# Editing a minibinder against an N-acetyltransferase domain-containing protein

The target was an N-acetyltransferase domain-containing protein from Actinomycetota.

Target sequence: MNVVLREATPADLDAVVEVFLACWRGSYAAVLPQSLVASISDERAVEMWTRALGSARGHTVVADDGERILGLTRWEVSGAAGQVHSLYVSPVAQGSGLGTRLLDHAEDAFVQQRVTSATLWVFAANGPSVGFYRSRGWRPDGATRVEPEFGQPELRLRKDLREGEPG

Starting binder sequence: MSFGFFLDYYVGPRKNERYILDKAEEARRSAREHRRRGEVEEAAADENVVRALEAAIRYVRENFLS

In silico complex, binder last:
């Protein structure tokens, strides 16, 4: 099956929401409080992703197999700093290496745009995700947070992207 | 609106606990090494990470493994 990574357009909205909710309600229900999982209604998810896909800030890239969207990443550049906001892979495509492909795509874009340091936030209770990012050279930089909306601790991870960086 | 980032798969609460425990131990070792070298700020950063991972471990144990 050929999977192509491409910029999302507003026409991808329904498919993006479907992937997000499948991850949120399936995978993340086991690491986040049920009240938090339930707080993201279909309508709220549509509002979130409408705003994201319509924003001049940041880029959303989807993984497209010609029949459906299998995953997505969203990221943003500000000067020499990058931030990965989202990385989701549909449950039907889990274990396929697609998460690696999507993250590599964002990192390549950071390098092309002369980003020297990139960050992301990950829930501390999402152990496999922390492990995935660590295996890809992202490391905790010591910052943590508990946002009132989520109530769960998050770690900030950082990757140094400077030229000559080992890795 | 920004969510904390999420990854693409789920391994069950027992394996999740194992992952969190392993990462907490890695951070503890790093903190001890930094303290041995007199790298106080780096050790404090690792200890902050340990605290977040320990809170996550307690949460997972209380809500998914009990």
């Amino acid at each position: 099956m050929n999977v192509v990574l491409r910029e999302a357009t507003p026409a991808d909205l329904d498919a993006v929401v479907e992937v997000f909710l499948a991850c949120w309600r399936g995978s993340y229900a086991a690491v986040l409080p049920q009240s938090l999982v339930a707080s993201i209604s279909d309508e709220r998810a549509v509002e979130m992703w409408t705003r994201a896909l319509g924003s001049a800030r940041g880029h959303t890239v989807v993984a497209d197999d010609g029949e459906r969207i299998l995953g997505l990443t969203r990221w943003e550049v500000s000067g020499a700093a990058g931030q990965v906001h989202s990385l989701y892979v549909s449950p039907v495509a889990q274990g396929s290496g697609l998460g690696t492909r999507l993250l590599d795509h964002a990192e390549d874009a950071f390098v092309q745009q002369r980003v020297t340091s990139a960050t992301l936030w990950v829930f501390a209770a999402n152990g496999p995700s922390v492990g995935f990012y660590r295996s890809r050279g992202w490391r905790p930089d010591g910052a943590t947070r508990v946002e009132p909306e989520f109530g769960q601790p998050e770690l900030r991870l950082r990757k140094d992207l400077r030229e000559g960086e080992p890795g | 609106m920004s969510f904390g980032f999420f990854l693409d798969y789920y391994v069950g609460p027992r394996k999740n606990e194992r992952y969190i425990l392993d990462k907490a131990e890695e951070a503890r070792r790093s903190a001890r090494e930094h303290r041995r070298r007199g790298e106080v700020e780096e050790a404090a950063a690792d200890e902050n990470v340990v605290r977040a991972l320990e809170a996550a471990i307690r949460y997972v144990r209380e809500n998914f493994l009990s």

All structures were computed, and each edit's effect was inferred from how a prediction model rated the interface, not measured.

## Round 1: p.Ala45Met

The edit p.Ala45Met was computed to be strongly unfavorable, so the starting design remained the parent sequence. In the binder's second helix, Ala45 had only grazed target Asp141 and Gly142. Methionine may have been too long to fit against that loop, but the variant could not be placed reliably on the target, so crowding remained a guess.

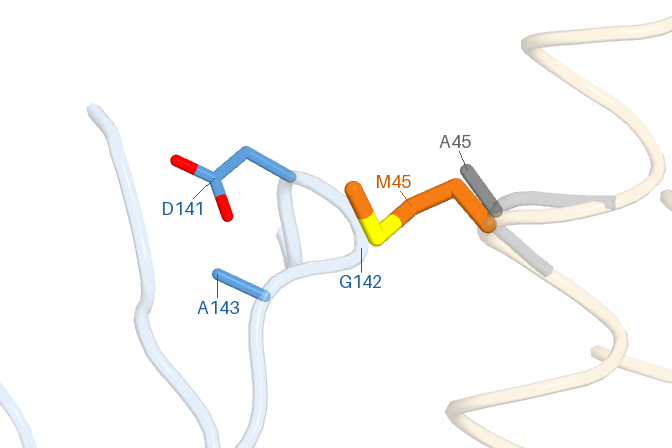
The p.Ala45Met variant laid onto the parent pose near target Asp141, Gly142 and Ala143, with the old side chain gray, the new one orange and target residues blue. Each close-up shows one of several predicted models, with close polar atoms joined by dashes; a bond that most other predictions lack is treated as absent in the text.

## Round 2: p.Phe64Tyr

Adding a hydroxyl through p.Phe64Tyr was also computed to be highly unfavorable, and phenylalanine stayed. Near the end of the binder's second helix, Phe64 had rested against target Ala29, Ala30 and Val31. These nonpolar side chains offer a hydroxyl no partner, which could explain the result, although the variant's pose was too uncertain to check.

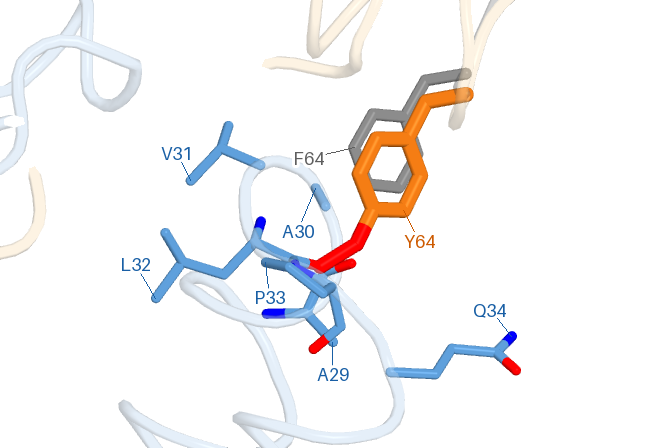
The p.Phe64Tyr site beside the target stretch from Ala29 to Gln34.

## Round 3: p.Gly4Arg

The computed effect of p.Gly4Arg was very unfavorable, and the edit was dropped. Gly4, in the binder's N-terminal loop, had made only slight contact with target Trp121. With arginine, no dependable binding arrangement emerged. A long, charged side chain may have been hard to accommodate where there had been only a hydrogen.

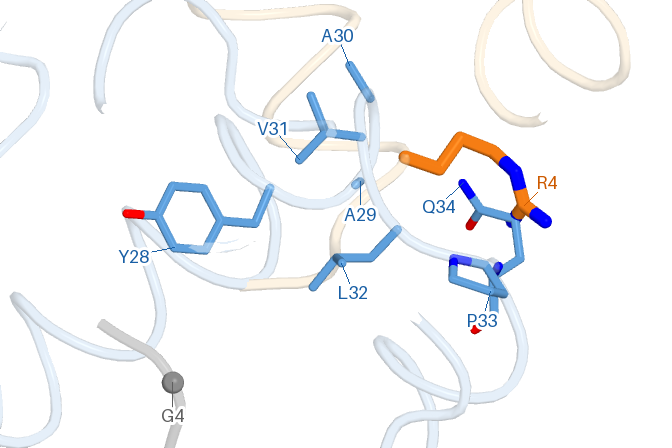
The p.Gly4Arg variant overlaid on the parent pose, with target residues Tyr28 through Gln34.

## Round 4: p.Tyr59Ser

The edit p.Tyr59Ser was computed to be favorable and entered the parent sequence. On the binder's second helix, Tyr59 had lain against target Leu32, Pro33 and Gln152, whereas serine made a hydrogen bond to Gln152. Binder Asn63 now met target Pro33, and binder Phe64 reached target Leu32, suggesting that removing the ring let the helix end settle against this loop.

The gain came despite apparent costs elsewhere. Binder Leu53 lost contact with target Ala124, and binder Lys23 left target Val130 and now lay near the like charge of target Arg134.

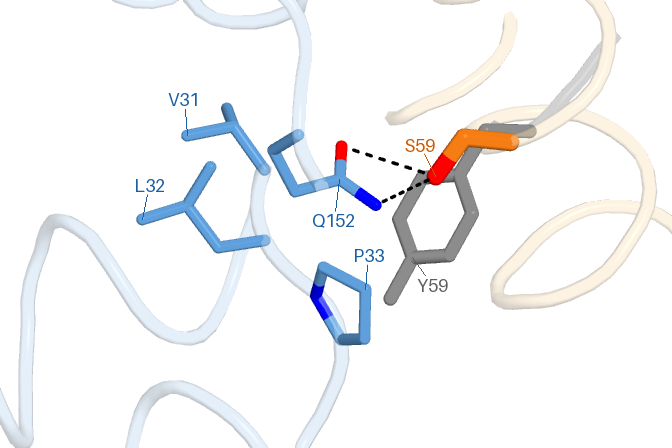
The p.Tyr59Ser site with target Val31, Leu32, Pro33 and Gln152.

## Round 5: p.Gly4Ser

Against the new parent sequence, p.Gly4Ser was computed to be neutral and was not kept. Serine preserved the backbone hydrogen bonds that binder Gly4 made in this parent to target His85 and Trp121. It added hydrogen bonds to target Tyr28 and the Val84 backbone and touched target Leu120, while binder Phe5 lost its own bond to Tyr28. The site apparently had room for a small side chain, though the extra contacts brought no net benefit.

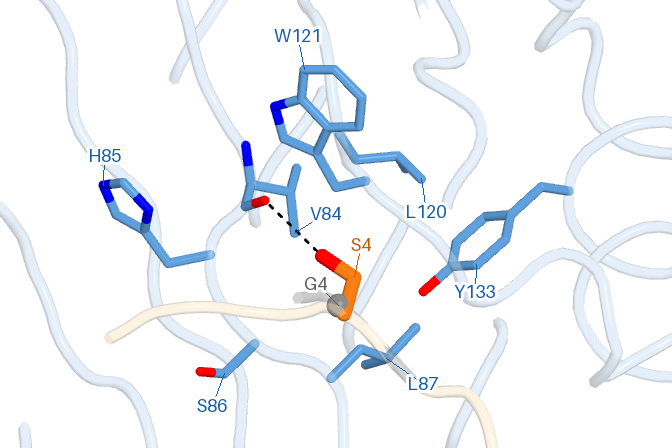
The p.Gly4Ser site among target Val84, His85, Leu120 and Trp121.

## Round 6: p.Asn48Arg

The edit p.Asn48Arg made little computed difference, and asparagine was retained. From the binder's second helix, Asn48 had hydrogen-bonded to target Thr144 and the backbone of Gly142; arginine kept only the Gly142 bond. Elsewhere, binder Asp8 gained a bond to the backbone of target Gly95, and some packing was lost, so gains and losses may have cancelled.

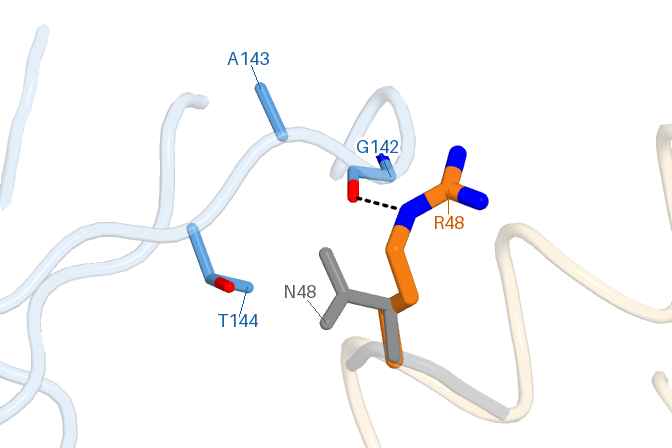
The p.Asn48Arg site next to target Gly142, Ala143 and Thr144.

## Round 7: p.Lys23Tyr

A favorable outcome was computed for p.Lys23Tyr, which joined Ser59 in the parent sequence. Lys23, on the binder's first helix, had pressed against target Arg134, bringing positive charges together. Tyrosine kept that packing without the charge, extended it to target Gly127 and Val130, and hydrogen-bonded to the backbones of target Gly127 and Gly131.

Relief of repulsion and a better fit to the target helix probably both helped, though this edit could not separate them. In the binder's loop, Phe5 also exchanged a backbone bond to target Tyr28 for one to target Leu87.

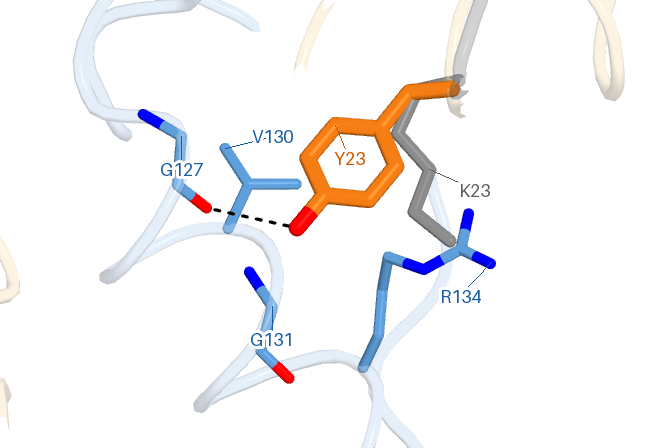
The p.Lys23Tyr site with target Gly127, Val130, Gly131 and Arg134.

## Round 8: p.Tyr19Leu

With p.Tyr19Leu, the computed result was essentially unchanged, and the parent sequence stood. Tyrosine and leucine at this position in the binder's first helix both sat against target Gly127 and Pro128. A nonpolar surface seemed sufficient there, with no evident need for the ring or its hydroxyl.

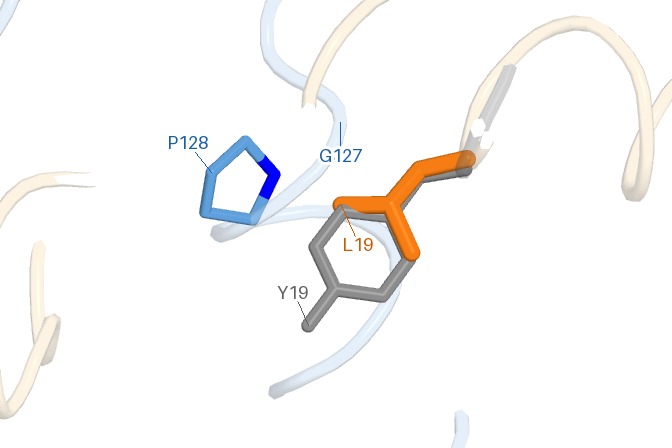
The p.Tyr19Leu site beside target Gly127 and Pro128.

## Round 9: p.Asp8Met

The edit p.Asp8Met was computed to be neutral and was set aside. Asp8 in the binder's loop had skimmed target Gln94, Gly95 and Ser96, and methionine merely brushed Gln94. Neither engaged the target closely, which may be why removing the charge mattered little. Binder Phe5 lost its backbone bond to target Leu87 at no apparent cost.

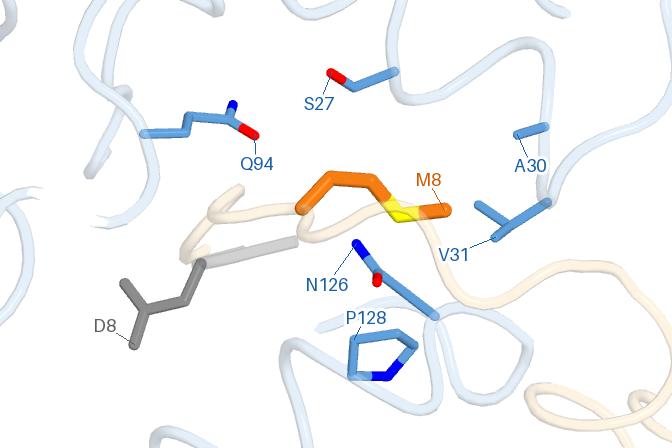
The p.Asp8Met site, with the old binder laid onto the new pose and target residues including Ser27, Gln94 and Pro128.

## Round 10: p.Phe3Tyr

Neither gain nor loss was computed for p.Phe3Tyr, so phenylalanine remained. In the binder's loop, Phe3 had nestled among the target aromatics Trp24, Tyr28, Tyr88, Phe123 and Phe150. Tyrosine kept the last two, along with the backbone bond to target His85, and added packing on target Glu154 and a hydrogen bond to target Glu147. These polar partners may have compensated for the lost aromatic ones.

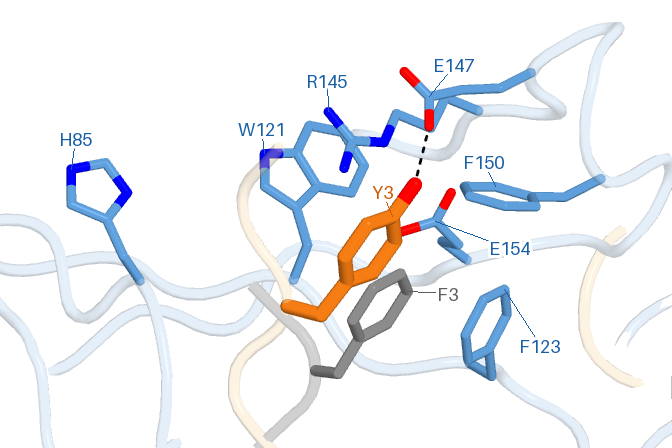
The p.Phe3Tyr site with target His85, Phe123, Glu147, Phe150 and Glu154.

## Round 11: p.Leu53Ile

The edit p.Leu53Ile was computed to be unfavorable and was discarded. Both isomers reached from the binder's second helix to target Leu155, so the contacts did not explain the difference. Isoleucine branches nearer the backbone and suits helices somewhat less well, which might have contributed.

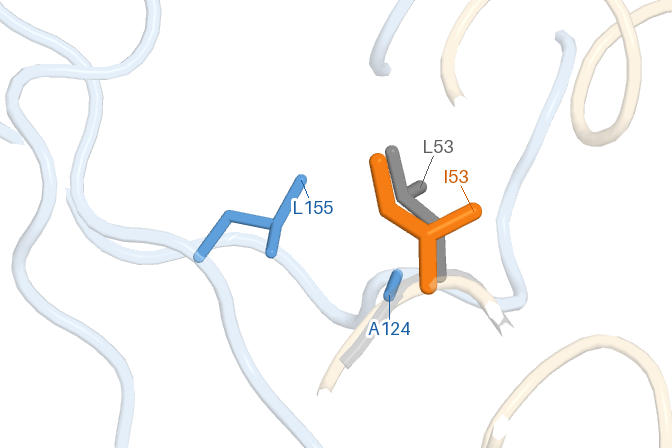
The p.Leu53Ile site near target Ala124 and Leu155.

## Round 12: p.Phe3Met

Computation put p.Phe3Met about level with the parent sequence, which was retained. Methionine in the binder's loop touched target Phe20, Trp24 and Phe150, giving up phenylalanine's other aromatic contacts and its backbone bonds to target Tyr28 and His85. The pocket seemed to accept a flexible hydrophobic chain in place of a ring.

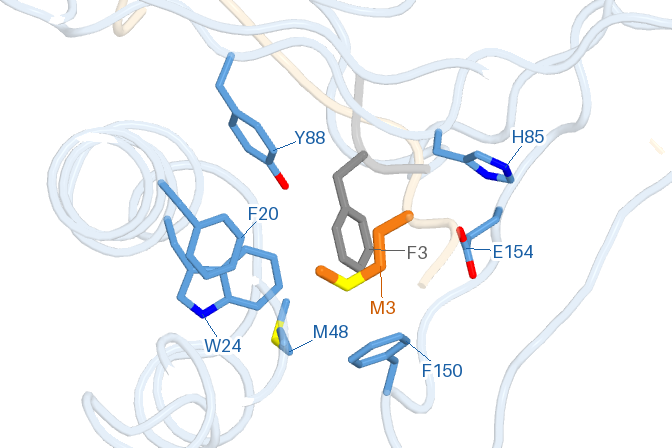
The p.Phe3Met site among target Phe20, Trp24, His85, Tyr88 and Phe150.

## Round 13: p.Gly4Ser

Repeated on the parent sequence that now carried Tyr23, p.Gly4Ser was again computed to be neutral and was left out. Binder Gly4 had only glancing contacts in this parent. Serine formed backbone hydrogen bonds with target His85 and Trp121, bonded to the backbone of target Val84 and touched target Leu120. Once more, a richer set of contacts did not amount to a better design.

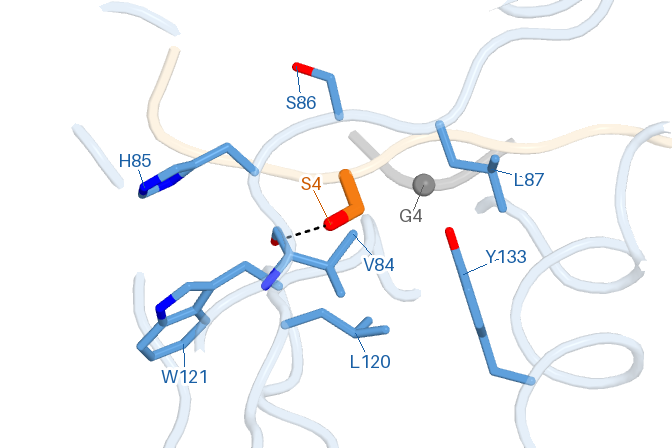
The p.Gly4Ser site with target Val84 through Leu87, Leu120, Trp121 and Tyr133.

## Round 14: p.Ile20Thr

The edit p.Ile20Thr was computed to be strongly unfavorable, and isoleucine stayed. Ile20 on the binder's first helix had packed against target Ala125, whereas threonine only grazed target Ala124, Ala125 and Gly127. The smaller, more polar side chain probably left a nonpolar patch poorly covered. Binder Leu7 also lost target Pro128 and binder Asn16 gained target Val31, hinting at a wider shift.

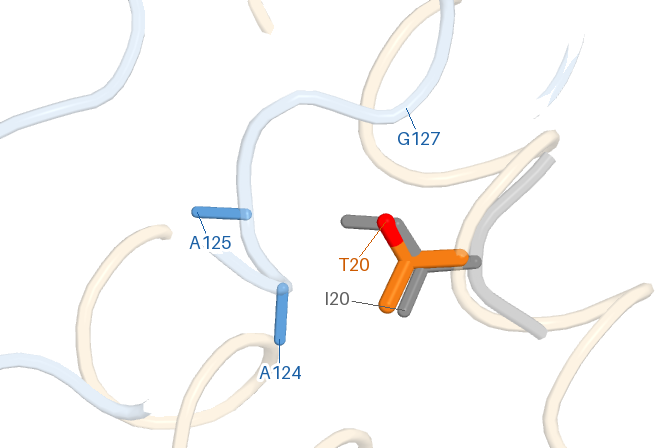
The p.Ile20Thr site beside target Ala124, Ala125 and Gly127.

## Round 15: p.Glu26Asp

Shortening a side chain through p.Glu26Asp had a neutral computed effect, and the edit was not adopted. Either acid formed a salt bridge from the binder's first helix to target Arg134. Arginine's long, flexible side chain could plausibly absorb the difference in reach.

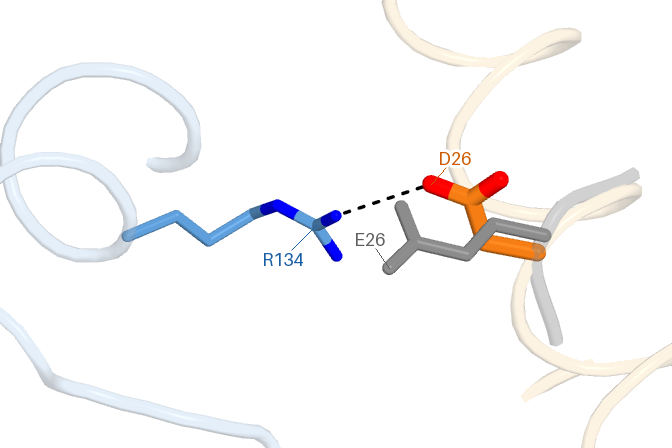
The p.Glu26Asp site with target Arg134.

## Round 16: p.Phe6Val

The edit p.Phe6Val was computed to change little, leaving the parent sequence intact. In the binder's loop, Phe6 had contacted target Gly99 and Phe132, with a backbone bond to target Ser129. Valine instead lay against target Phe132 and Tyr133, while binder Leu7 lost contact with target Pro128. A smaller hydrophobic group appeared adequate here.

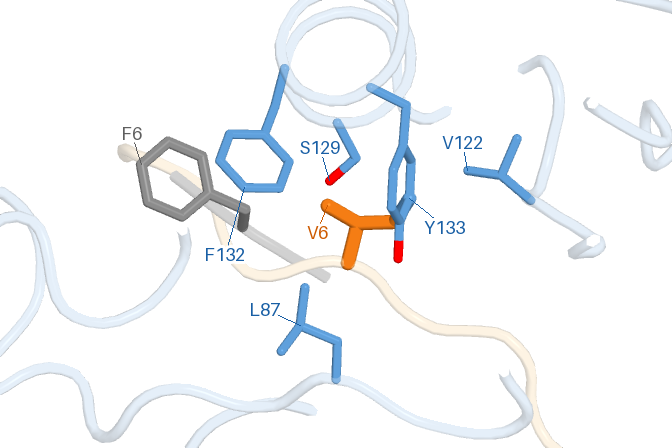
The p.Phe6Val site, with the old binder overlaid on the new pose near target Ser129, Phe132 and Tyr133.

## Round 17: p.Phe5Tyr

For p.Phe5Tyr the computed outcome was neutral, and the edit went no further. Binder Phe5 had leaned on target Ser27, Tyr28 and Tyr88, but tyrosine lay among target Leu87, Val89, Gly99, Phe132 and Tyr133. Binder Phe6 meanwhile left Gly99 and Phe132 for Ser27. The neighboring loop rings had roughly traded places, perhaps keeping both patches covered.

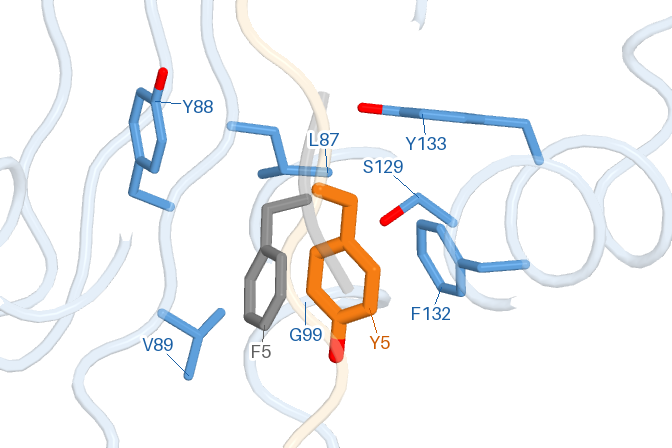
The p.Phe5Tyr site with target Leu87, Tyr88, Val89, Gly99, Phe132 and Tyr133.

## Round 18: p.Leu7His

The edit p.Leu7His was computed to be about even with the parent sequence and was not carried forward. Leucine in the binder's loop had touched target Pro128, whereas histidine met target Phe132. One contact may simply have replaced the other.

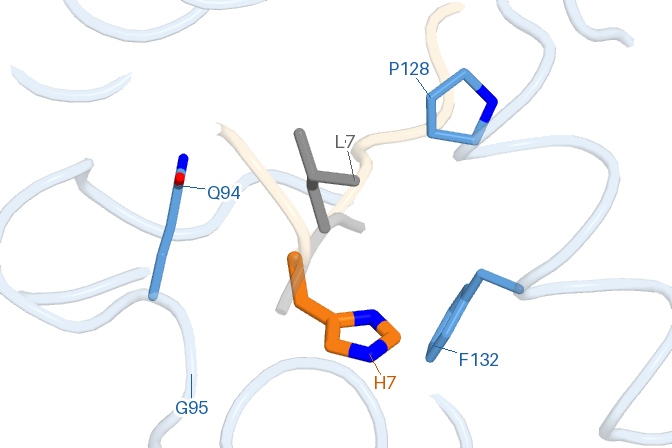
The p.Leu7His site near target Gln94, Gly95, Pro128 and Phe132.

## Round 19: p.Met1Ser

No appreciable change was computed for p.Met1Ser, and methionine was kept. At the binder's N-terminus, Met1 had rested on target Met48 and Phe150, while serine scarcely reached target His85 and Glu147. Binder Phe5 also lost its backbone bond to target Leu87. The terminal packing thus seemed dispensable.

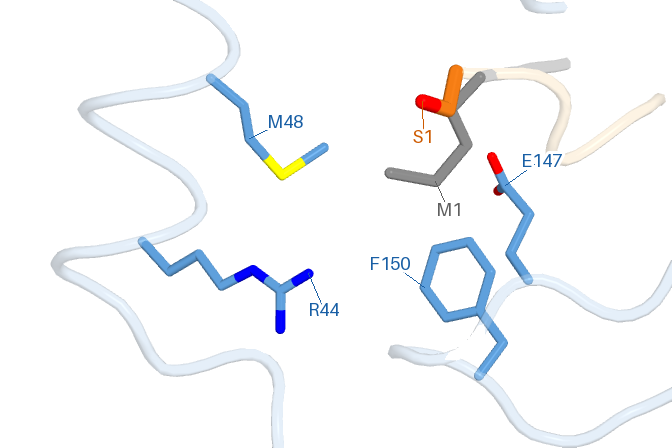
The p.Met1Ser site with target Arg44, Met48, Glu147 and Phe150.

## The final design and what the predictions favor

The best design carried p.Lys23Tyr and p.Tyr59Ser, and was computed to be far more favorable than the start.

Final binder sequence: MSFGFFLDYYVGPRKNERYILDYAEEARRSAREHRRRGEVEEAAADENVVRALEAAIRSVRENFLS

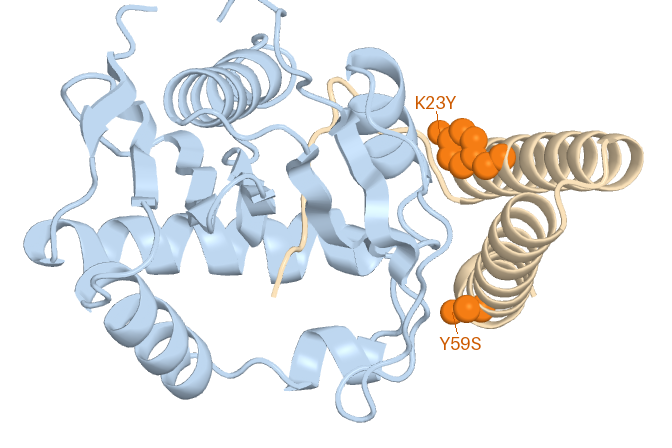
The whole final complex, with the target pale blue, the binder pale orange and the side chains from p.Lys23Tyr and p.Tyr59Ser as orange spheres.

On the binder's first helix, the predictions favored tyrosine over lysine at position 23, covering the target helix from Gly127 to Arg134. They also favored hydrophobic Ile20 against target Ala125, while either acid at binder position 26 paired with target Arg134. On the second helix, they favored small, polar Ser59 by target Gln152, Leu53 against target Leu155, compact Ala45, and nonpolar Phe64 on target Ala29 through Leu32.

The binder's N-terminal loop supplied backbone hydrogen bonds to target His85 and Leu87, and set hydrophobic side chains at positions 3, 5 and 6 among the target's aromatics. Those positions accepted the other hydrophobic or aromatic residues tried, while position 4 suited small glycine or serine.

The predictions argued against arginine at binder position 4, threonine at 20, a positive charge facing target Arg134, and methionine's bulk at 45. They also disfavored isoleucine at 53 and tyrosine at 64, however conservative those edits looked on paper.